A proline on an exposed edge strand was the landmark of this site on the prolyl-tRNA synthetase associated domain-containing protein from Eubacteriales. The starting design, a minibinder of 63 residues, lay against that strand with a helix, a strand of its own and the loop between them. All structures and effects described here came from computation, and none was measured in an experiment.

Target sequence: MILQKLDELKIPYQLYPHEPVQTMEDLAAIDETIGVPHCKNLFLCNRQETDFYLLLLQGQKAFRTASVSKQLGVSRLSFGSAENLWRLLRTMPGAISPLGLAFDTSHAVRLLIDRDLAGEEMICVHPLVNDASLVMRRSDLLGKFLDATGHRPIWVDIE

Starting design: DRRRILRRLLRFLRRVYERYGRFRPGTITFIYHDDDNNLFTYTIKFRQLKAAIERLERLRRRE

The binder's first strand paired with the target's backbone at Leu15 and Pro17. Binder residues Phe12, Val16, Ile28 and Phe30 gathered around that proline, while Arg15 and Arg19, on the binder's helix, formed salt bridges with target Asp131. Every edit below was made in the binder, and each variant was compared with the working design, meaning the best one found up to then.

## Variant 1: Tyr20→Gln

The edit Tyr20→Gln was predicted to impair binding. Near the end of the binder's helix, the tyrosine had rested against target Leu3 and Leu15. With glutamine there, the binder could not be placed on the target with confidence. A flexible polar amide was probably a poor substitute for an aromatic ring beside these leucines. The starting design remained the working design.

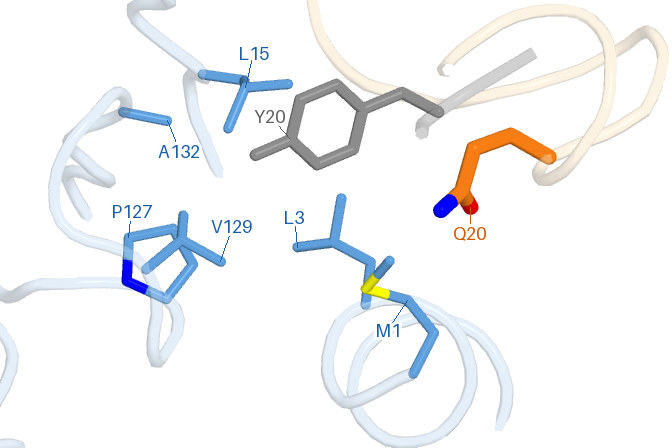
Tyr20→Gln laid onto the earlier pose, with the old side chain in gray, the new one in orange, and target residues including Leu3 and Leu15 in blue. In every panel, a dashed line is a polar contact in that particular model; the text goes by what most predictions agree on, which may be fewer bonds.

## Variant 2: Phe23→Ala

With Phe23→Ala, predicted affinity increased greatly. The phenylalanine, in the loop after the binder's helix, had touched target Met1, Leu3 and Gln4, whereas the alanine made no consistent contact. Further along, binder Thr27 gained another hydrogen bond to target Gln14. The bulky ring may have held the loop and strand in an awkward position, at a cost greater than its packing repaid. Ala23 was carried forward.

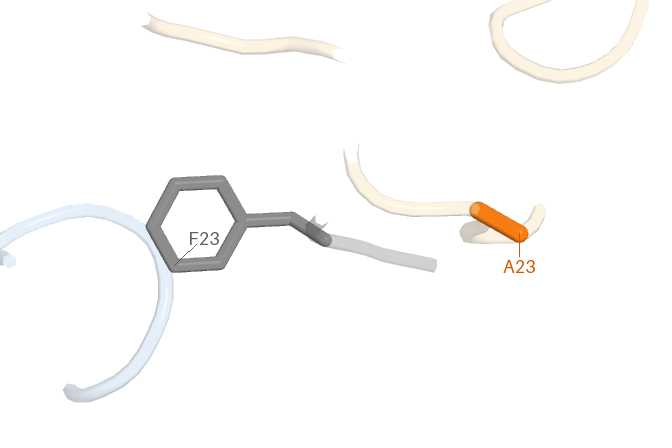
Phe23→Ala, with the old binder laid onto the new pose and no target residue near enough to be drawn.

## Variant 3: Arg24→Tyr

The variant carrying Arg24→Tyr was far inferior by the score. This loop arginine had formed a salt bridge with target Asp7. The tyrosine lay against target Tyr13 instead, and the newly gained hydrogen bond from binder Thr27 to target Gln14 disappeared. Aromatic contact apparently could not make up for the loss of a charge pair, and the arginine was kept.

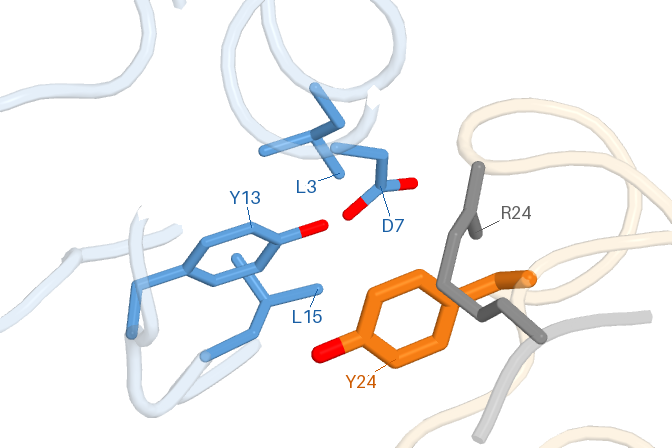
Arg24→Tyr, shown with target Leu3, Asp7, Tyr13 and Leu15.

## Variant 4: Arg19→Tyr

For Arg19→Tyr, the predicted effect was strongly negative. From the binder's helix, the arginine had both packed against target Val129 and paired with Asp131. The tyrosine retained the Val129 contact, reached target Met1 and formed a hydrogen bond to the backbone of target Pro127, but it could not supply the salt bridge. The positive charge seemed to matter more than these additions, so the edit was dropped.

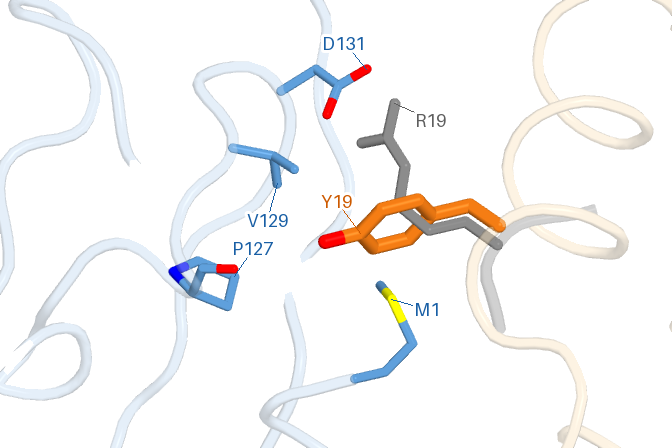
Arg19→Tyr among target Met1, Pro127, Val129 and Asp131.

## Variant 5: Ile28→Phe and Thr29→His

Together, Ile28→Phe and Thr29→His were predicted to impair binding severely. Both positions lay in the binder's pairing strand. Ile28 had contacted target Leu15 and Pro17, while Thr29 had hydrogen-bonded to target Gln14, paired with the backbone of Leu15 and touched Tyr16. No reliable arrangement of the complex emerged for the variant. Replacing β-branched residues with larger rings may have disturbed the strand pairing, although the blame could not be assigned to either edit. Neither was kept.

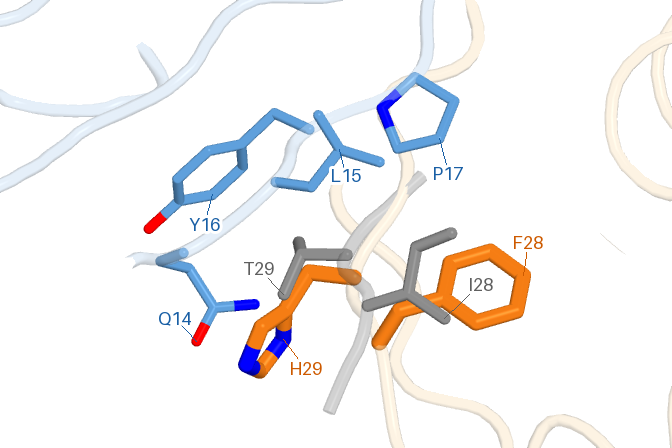
Ile28→Phe and Thr29→His beside the target strand from Gln14 to Pro17.

## Variant 6: Tyr20→Arg

Predicted affinity decreased sharply with Tyr20→Arg. In the working design, this helix tyrosine sat against target Leu3, Leu15 and Ala132, and its replacement left the binder's position uncertain. Arginine was long enough to span the space, but would have brought a charge to a nonpolar patch. Taken with the glutamine result, this suggested that the patch needed a broad hydrophobic face. Tyr20 stayed.

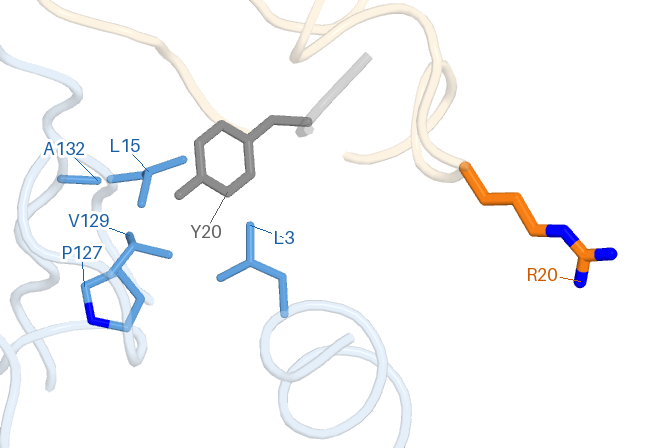
Tyr20→Arg laid onto the earlier pose, near target Leu3, Leu15 and Ala132.

## Variant 7: Arg8→Lys

The predicted effect of Arg8→Lys was negative. Early in the binder's helix, the arginine had made a salt bridge with target Glu19, a residue that the lysine only grazed. The charge was unchanged, so the shorter reach of lysine and its more limited hydrogen-bonding geometry were the likelier causes. The working design kept its arginine.

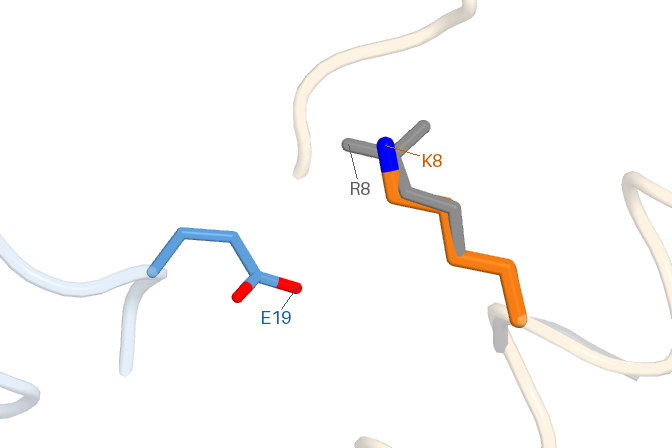
Arg8→Lys opposite target Glu19.

## Variant 8: Arg19→Ile and Thr27→Ser

Combining Arg19→Ile with Thr27→Ser gave a variant far inferior by the score. The helix arginine had engaged target Val129 and Asp131, and the threonine at the start of the binder's strand had hydrogen-bonded to target Gln14. After the edits, the modelled complex was too uncertain to interpret. Isoleucine, like tyrosine before it, could not pair with Asp131, but serine's weaker preference for strands might also have contributed. Both edits were discarded.

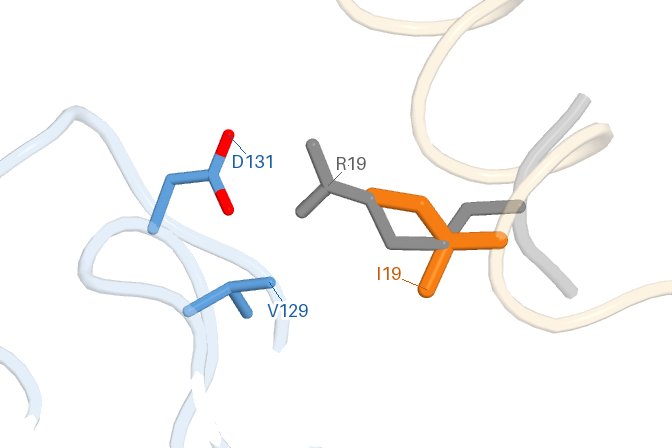
Arg19→Ile, shown with target Val129 and Asp131.

## Variant 9: Arg15→Trp

Arg15→Trp decreased the predicted affinity. This helix arginine had combined a salt bridge to target Asp131 with a hydrogen bond to the backbone of target His18. The tryptophan merely leaned on Asp131 and preserved neither polar interaction. A largely nonpolar ring was presumably a poor partner for the carboxylate, and Arg15 was retained.

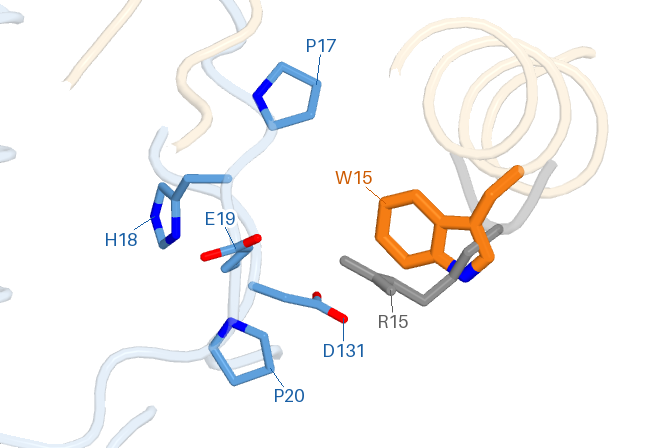
Arg15→Trp with nearby target residues, including His18 and Asp131.

## Variant 10: Val16→Trp

With Val16→Trp, predicted affinity was essentially unchanged. The valine had contacted target Pro17 from the binder's helix, and the tryptophan extended that contact to target Leu15, Asp131 and Ala132. At the same time, binder Arg19 lost touch with target Val129, and binder Tyr20 with target Leu15. The large ring appeared to gain its packing at its neighbours' expense. The working design continued with valine.

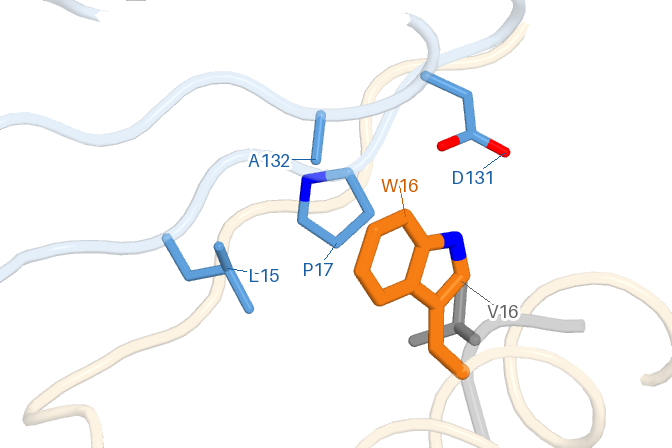
Val16→Trp among target Leu15, Pro17, Asp131 and Ala132.

## Variant 11: His33→Asp

By the score, the His33→Asp variant was inferior. Neither residue made a lasting contact with the target from this position in the binder's first strand, although the distant hydrogen bond between binder Thr27 and target Gln14 was lost. The contacts did not clearly explain the result. Repulsion from target Glu19 was one possibility, and aspartate's low strand propensity was another. The edit was not adopted.

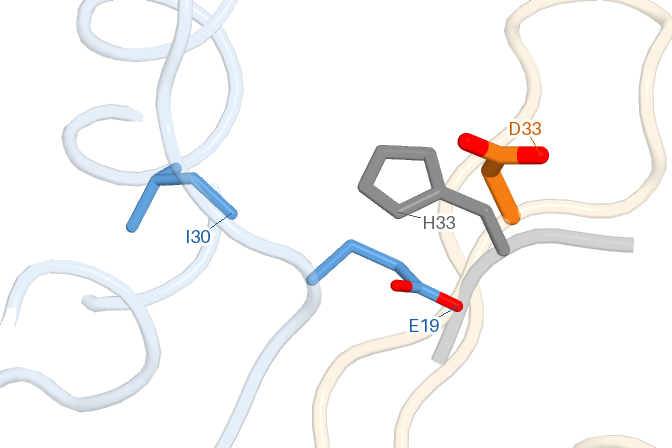
His33→Asp, shown with target Glu19 and Ile30.

## Variant 12: Arg8→Trp

The edit Arg8→Trp was predicted to improve binding. The helix arginine's salt bridge to target Glu19 gave way to a hydrogen bond from the tryptophan. Elsewhere, binder Tyr20, His33 and Leu39 gained contacts with target Met1, Ala29 and Thr33, respectively. Binder Arg19 lost its packing against target Val129, and binder Thr27 lost a hydrogen bond to target Gln14.

Since arginine and tryptophan both engaged Glu19 while lysine hardly did, reaching it may have mattered more than carrying a charge. The wider shift in contacts could also have accounted for the gain. Trp8 entered the working design.

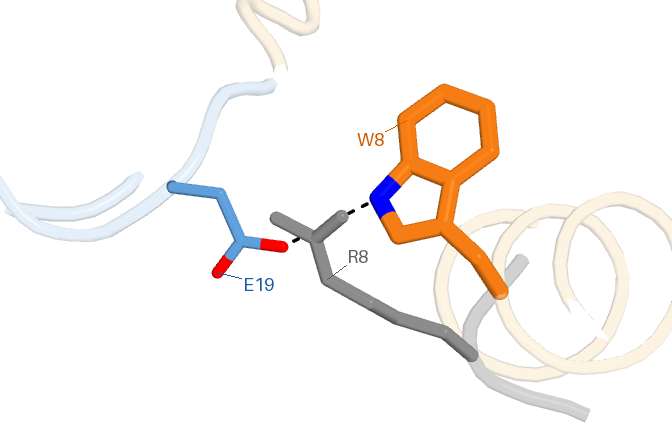
Arg8→Trp opposite target Glu19.

## Variant 13: Thr29→Val

Thr29→Val had a positive predicted effect. Like the threonine, the valine paired with the backbone of target Leu15 and packed against target Tyr16. Binder Arg22 gained a backbone hydrogen bond to target Gln4, while binder His33 lost its contact with target Ala29. Exchanging a hydroxyl for a methyl group preserved the β-branched shape that suits a strand, and probably gave the tyrosine ring a better nonpolar partner. Val29 was carried forward.

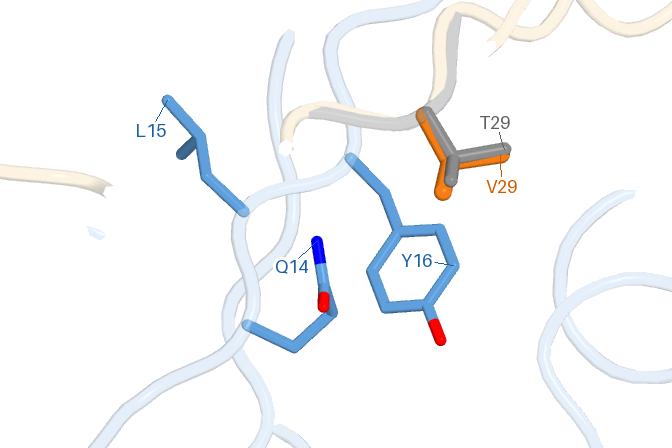
Thr29→Val against target Gln14, Leu15 and Tyr16.

## Variant 14: Arg11→Lys and Pro25→Gly

When Arg11→Lys and Pro25→Gly were made together, predicted affinity increased. On the binder's helix, the lysine formed a salt bridge with target Glu19, which the arginine had only brushed. In the loop, the proline had made marginal contact with target Tyr13 and Leu15, whereas the glycine formed a backbone hydrogen bond to target Asp7. Glycine's flexibility and free backbone NH, both absent from proline, may have allowed this.

The strand pairing shifted as well. Binder Thr27 exchanged its backbone bond to target Gln14 for one to Tyr13, and binder Ile31 lost its backbone bond to target Pro17. Binder Arg22 let go of its bond to target Gln4, while binder Val16 and Arg19 picked up target Leu15 and Val129, respectively. Both edits joined the working design, though their contributions could not be separated.

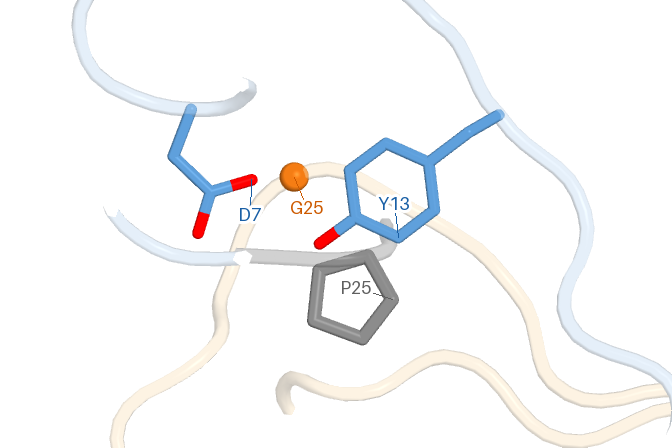
Pro25→Gly near target Asp7 and Tyr13, with the old binder laid onto the new pose.

## Variant 15: Ile28→Val

The predicted effect of Ile28→Val was neutral. Both side chains reached target Pro17 from the binder's strand. Binder Phe12, Val16 and Arg19 lost contacts with target Glu19, Leu15 and Val129, respectively, without an evident cost. A slightly smaller β-branched residue seemed adequate here, but offered no reason to replace Ile28.

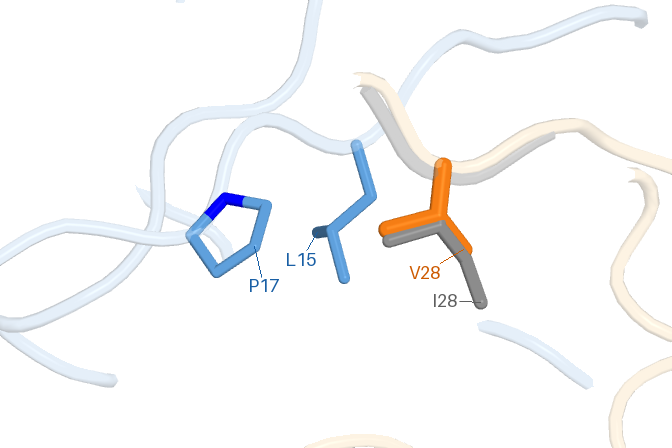
Ile28→Val beside target Leu15 and Pro17.

## Variant 16: Gly26→Leu

Gly26→Leu was predicted to impair binding greatly. The glycine, just ahead of the binder's pairing strand, had made only faint contact with target Asp7 and Tyr13, yet with leucine the binder had no dependable placement. Lost contacts could hardly account for this. The loop may have required a backbone conformation that favors glycine, or lacked room for a side chain. Gly26 stayed.

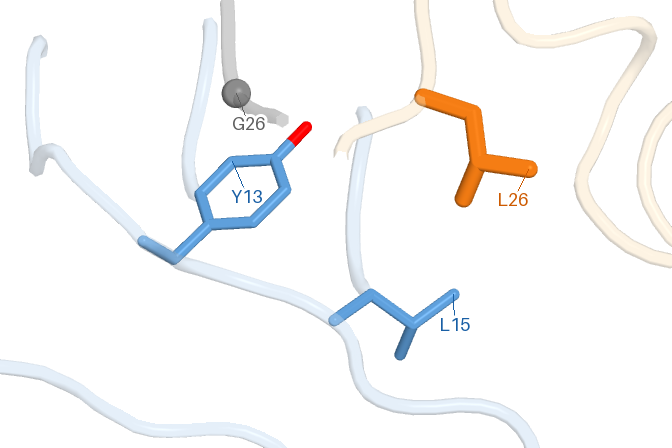
Gly26→Leu laid onto the earlier pose, next to target Tyr13 and Leu15.

## Variant 17: Phe30→Leu

The variant with Phe30→Leu was superior by the score. This position in the binder's strand packed against target Pro17 both before and after the edit, so the contacts left the gain unexplained. The smaller leucine may have fitted more easily among the other binder side chains around the proline. Leu30 became part of the working design.

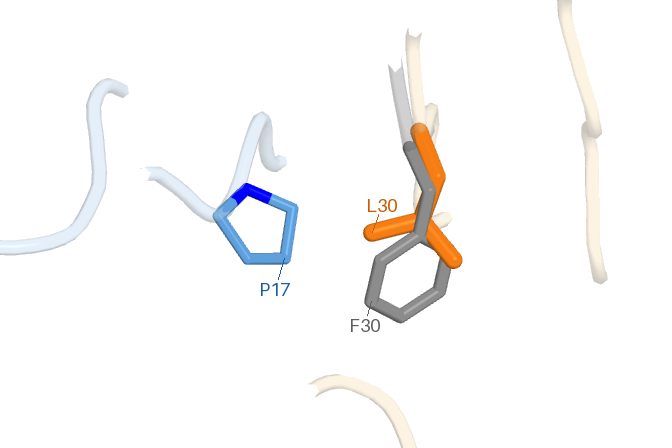
Phe30→Leu against target Pro17.

## Variant 18: Gly26→Leu

Gly26→Leu, now made alongside Leu30, had a strongly negative predicted effect. The loop glycine had again scarcely touched target Asp7 and Tyr13, and the leucine variant again could not be positioned with confidence. The repeat supported the inference that this position mattered through the shape of the loop. The edit was rejected.

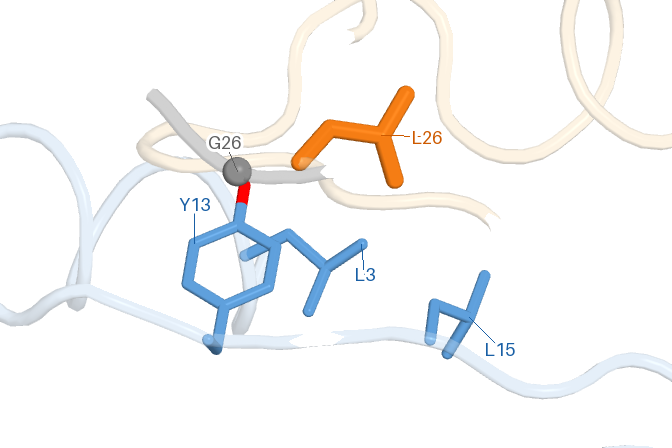
Gly26→Leu laid onto the earlier pose, with target Leu3, Tyr13 and Leu15.

## The resulting design

The best design overall was variant 17, which carried Arg8→Trp, Arg11→Lys, Phe23→Ala, Pro25→Gly, Thr29→Val and Phe30→Leu. It was far superior to the starting design by the score, and its interface was predicted with confidence.

Final sequence: DRRRILRWLLKFLRRVYERYGRARGGTIVLIYHDDDNNLFTYTIKFRQLKAAIERLERLRRRE

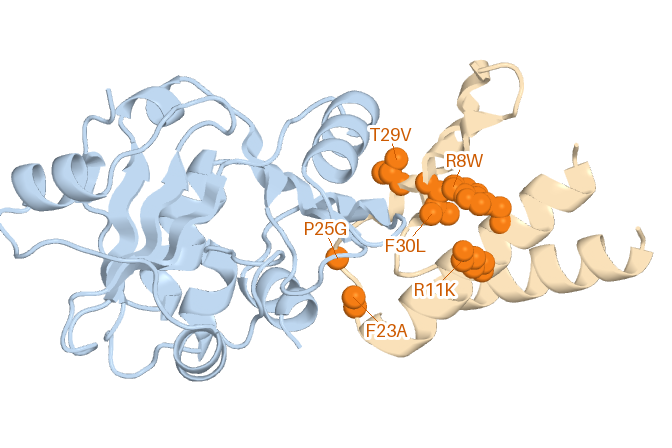
The whole final complex, with the target in pale blue, the binder in pale orange and the side chains that differ from the start as orange spheres.

## What the predictions favored

The favored binder paired its backbone with the target's edge strand at Tyr13 and Leu15 and covered the adjoining nonpolar surface. Binder Phe12, Val16, Ile28 and Leu30 enclosed target Pro17, and binder Val29 and Ile31 lay against target Tyr16. Aliphatic side chains of moderate size suited the binder's strand, with valine preferred to threonine at position 29 and leucine to phenylalanine at 30. The patch around target Leu3 and Leu15 favored the ring of binder Tyr20 over glutamine or arginine, and was also contacted by binder Phe46.

Acidic target residues bordered this core. Asp131 favored arginines at binder positions 15 and 19. Glu19 paired with binder Lys11, and although tryptophan was the best residue tried at position 8, it was not among the final design's steady contacts. Target Asp7 ended up hydrogen-bonded to the backbone of binder Arg24 and Gly25, in a loop that did best with a small residue at 23 and glycine at 26.

The predictions argued against trading the arginines at binder positions 15, 19 and 24 for aromatic rings, introducing rings at 28 and 29 together, placing aspartate at 33, or adding bulk at 23 or 26. On this surface, a larger side chain that touched more of the target was often no better, and the favored designs kept their charge pairs while leaving the loop and strand uncrowded.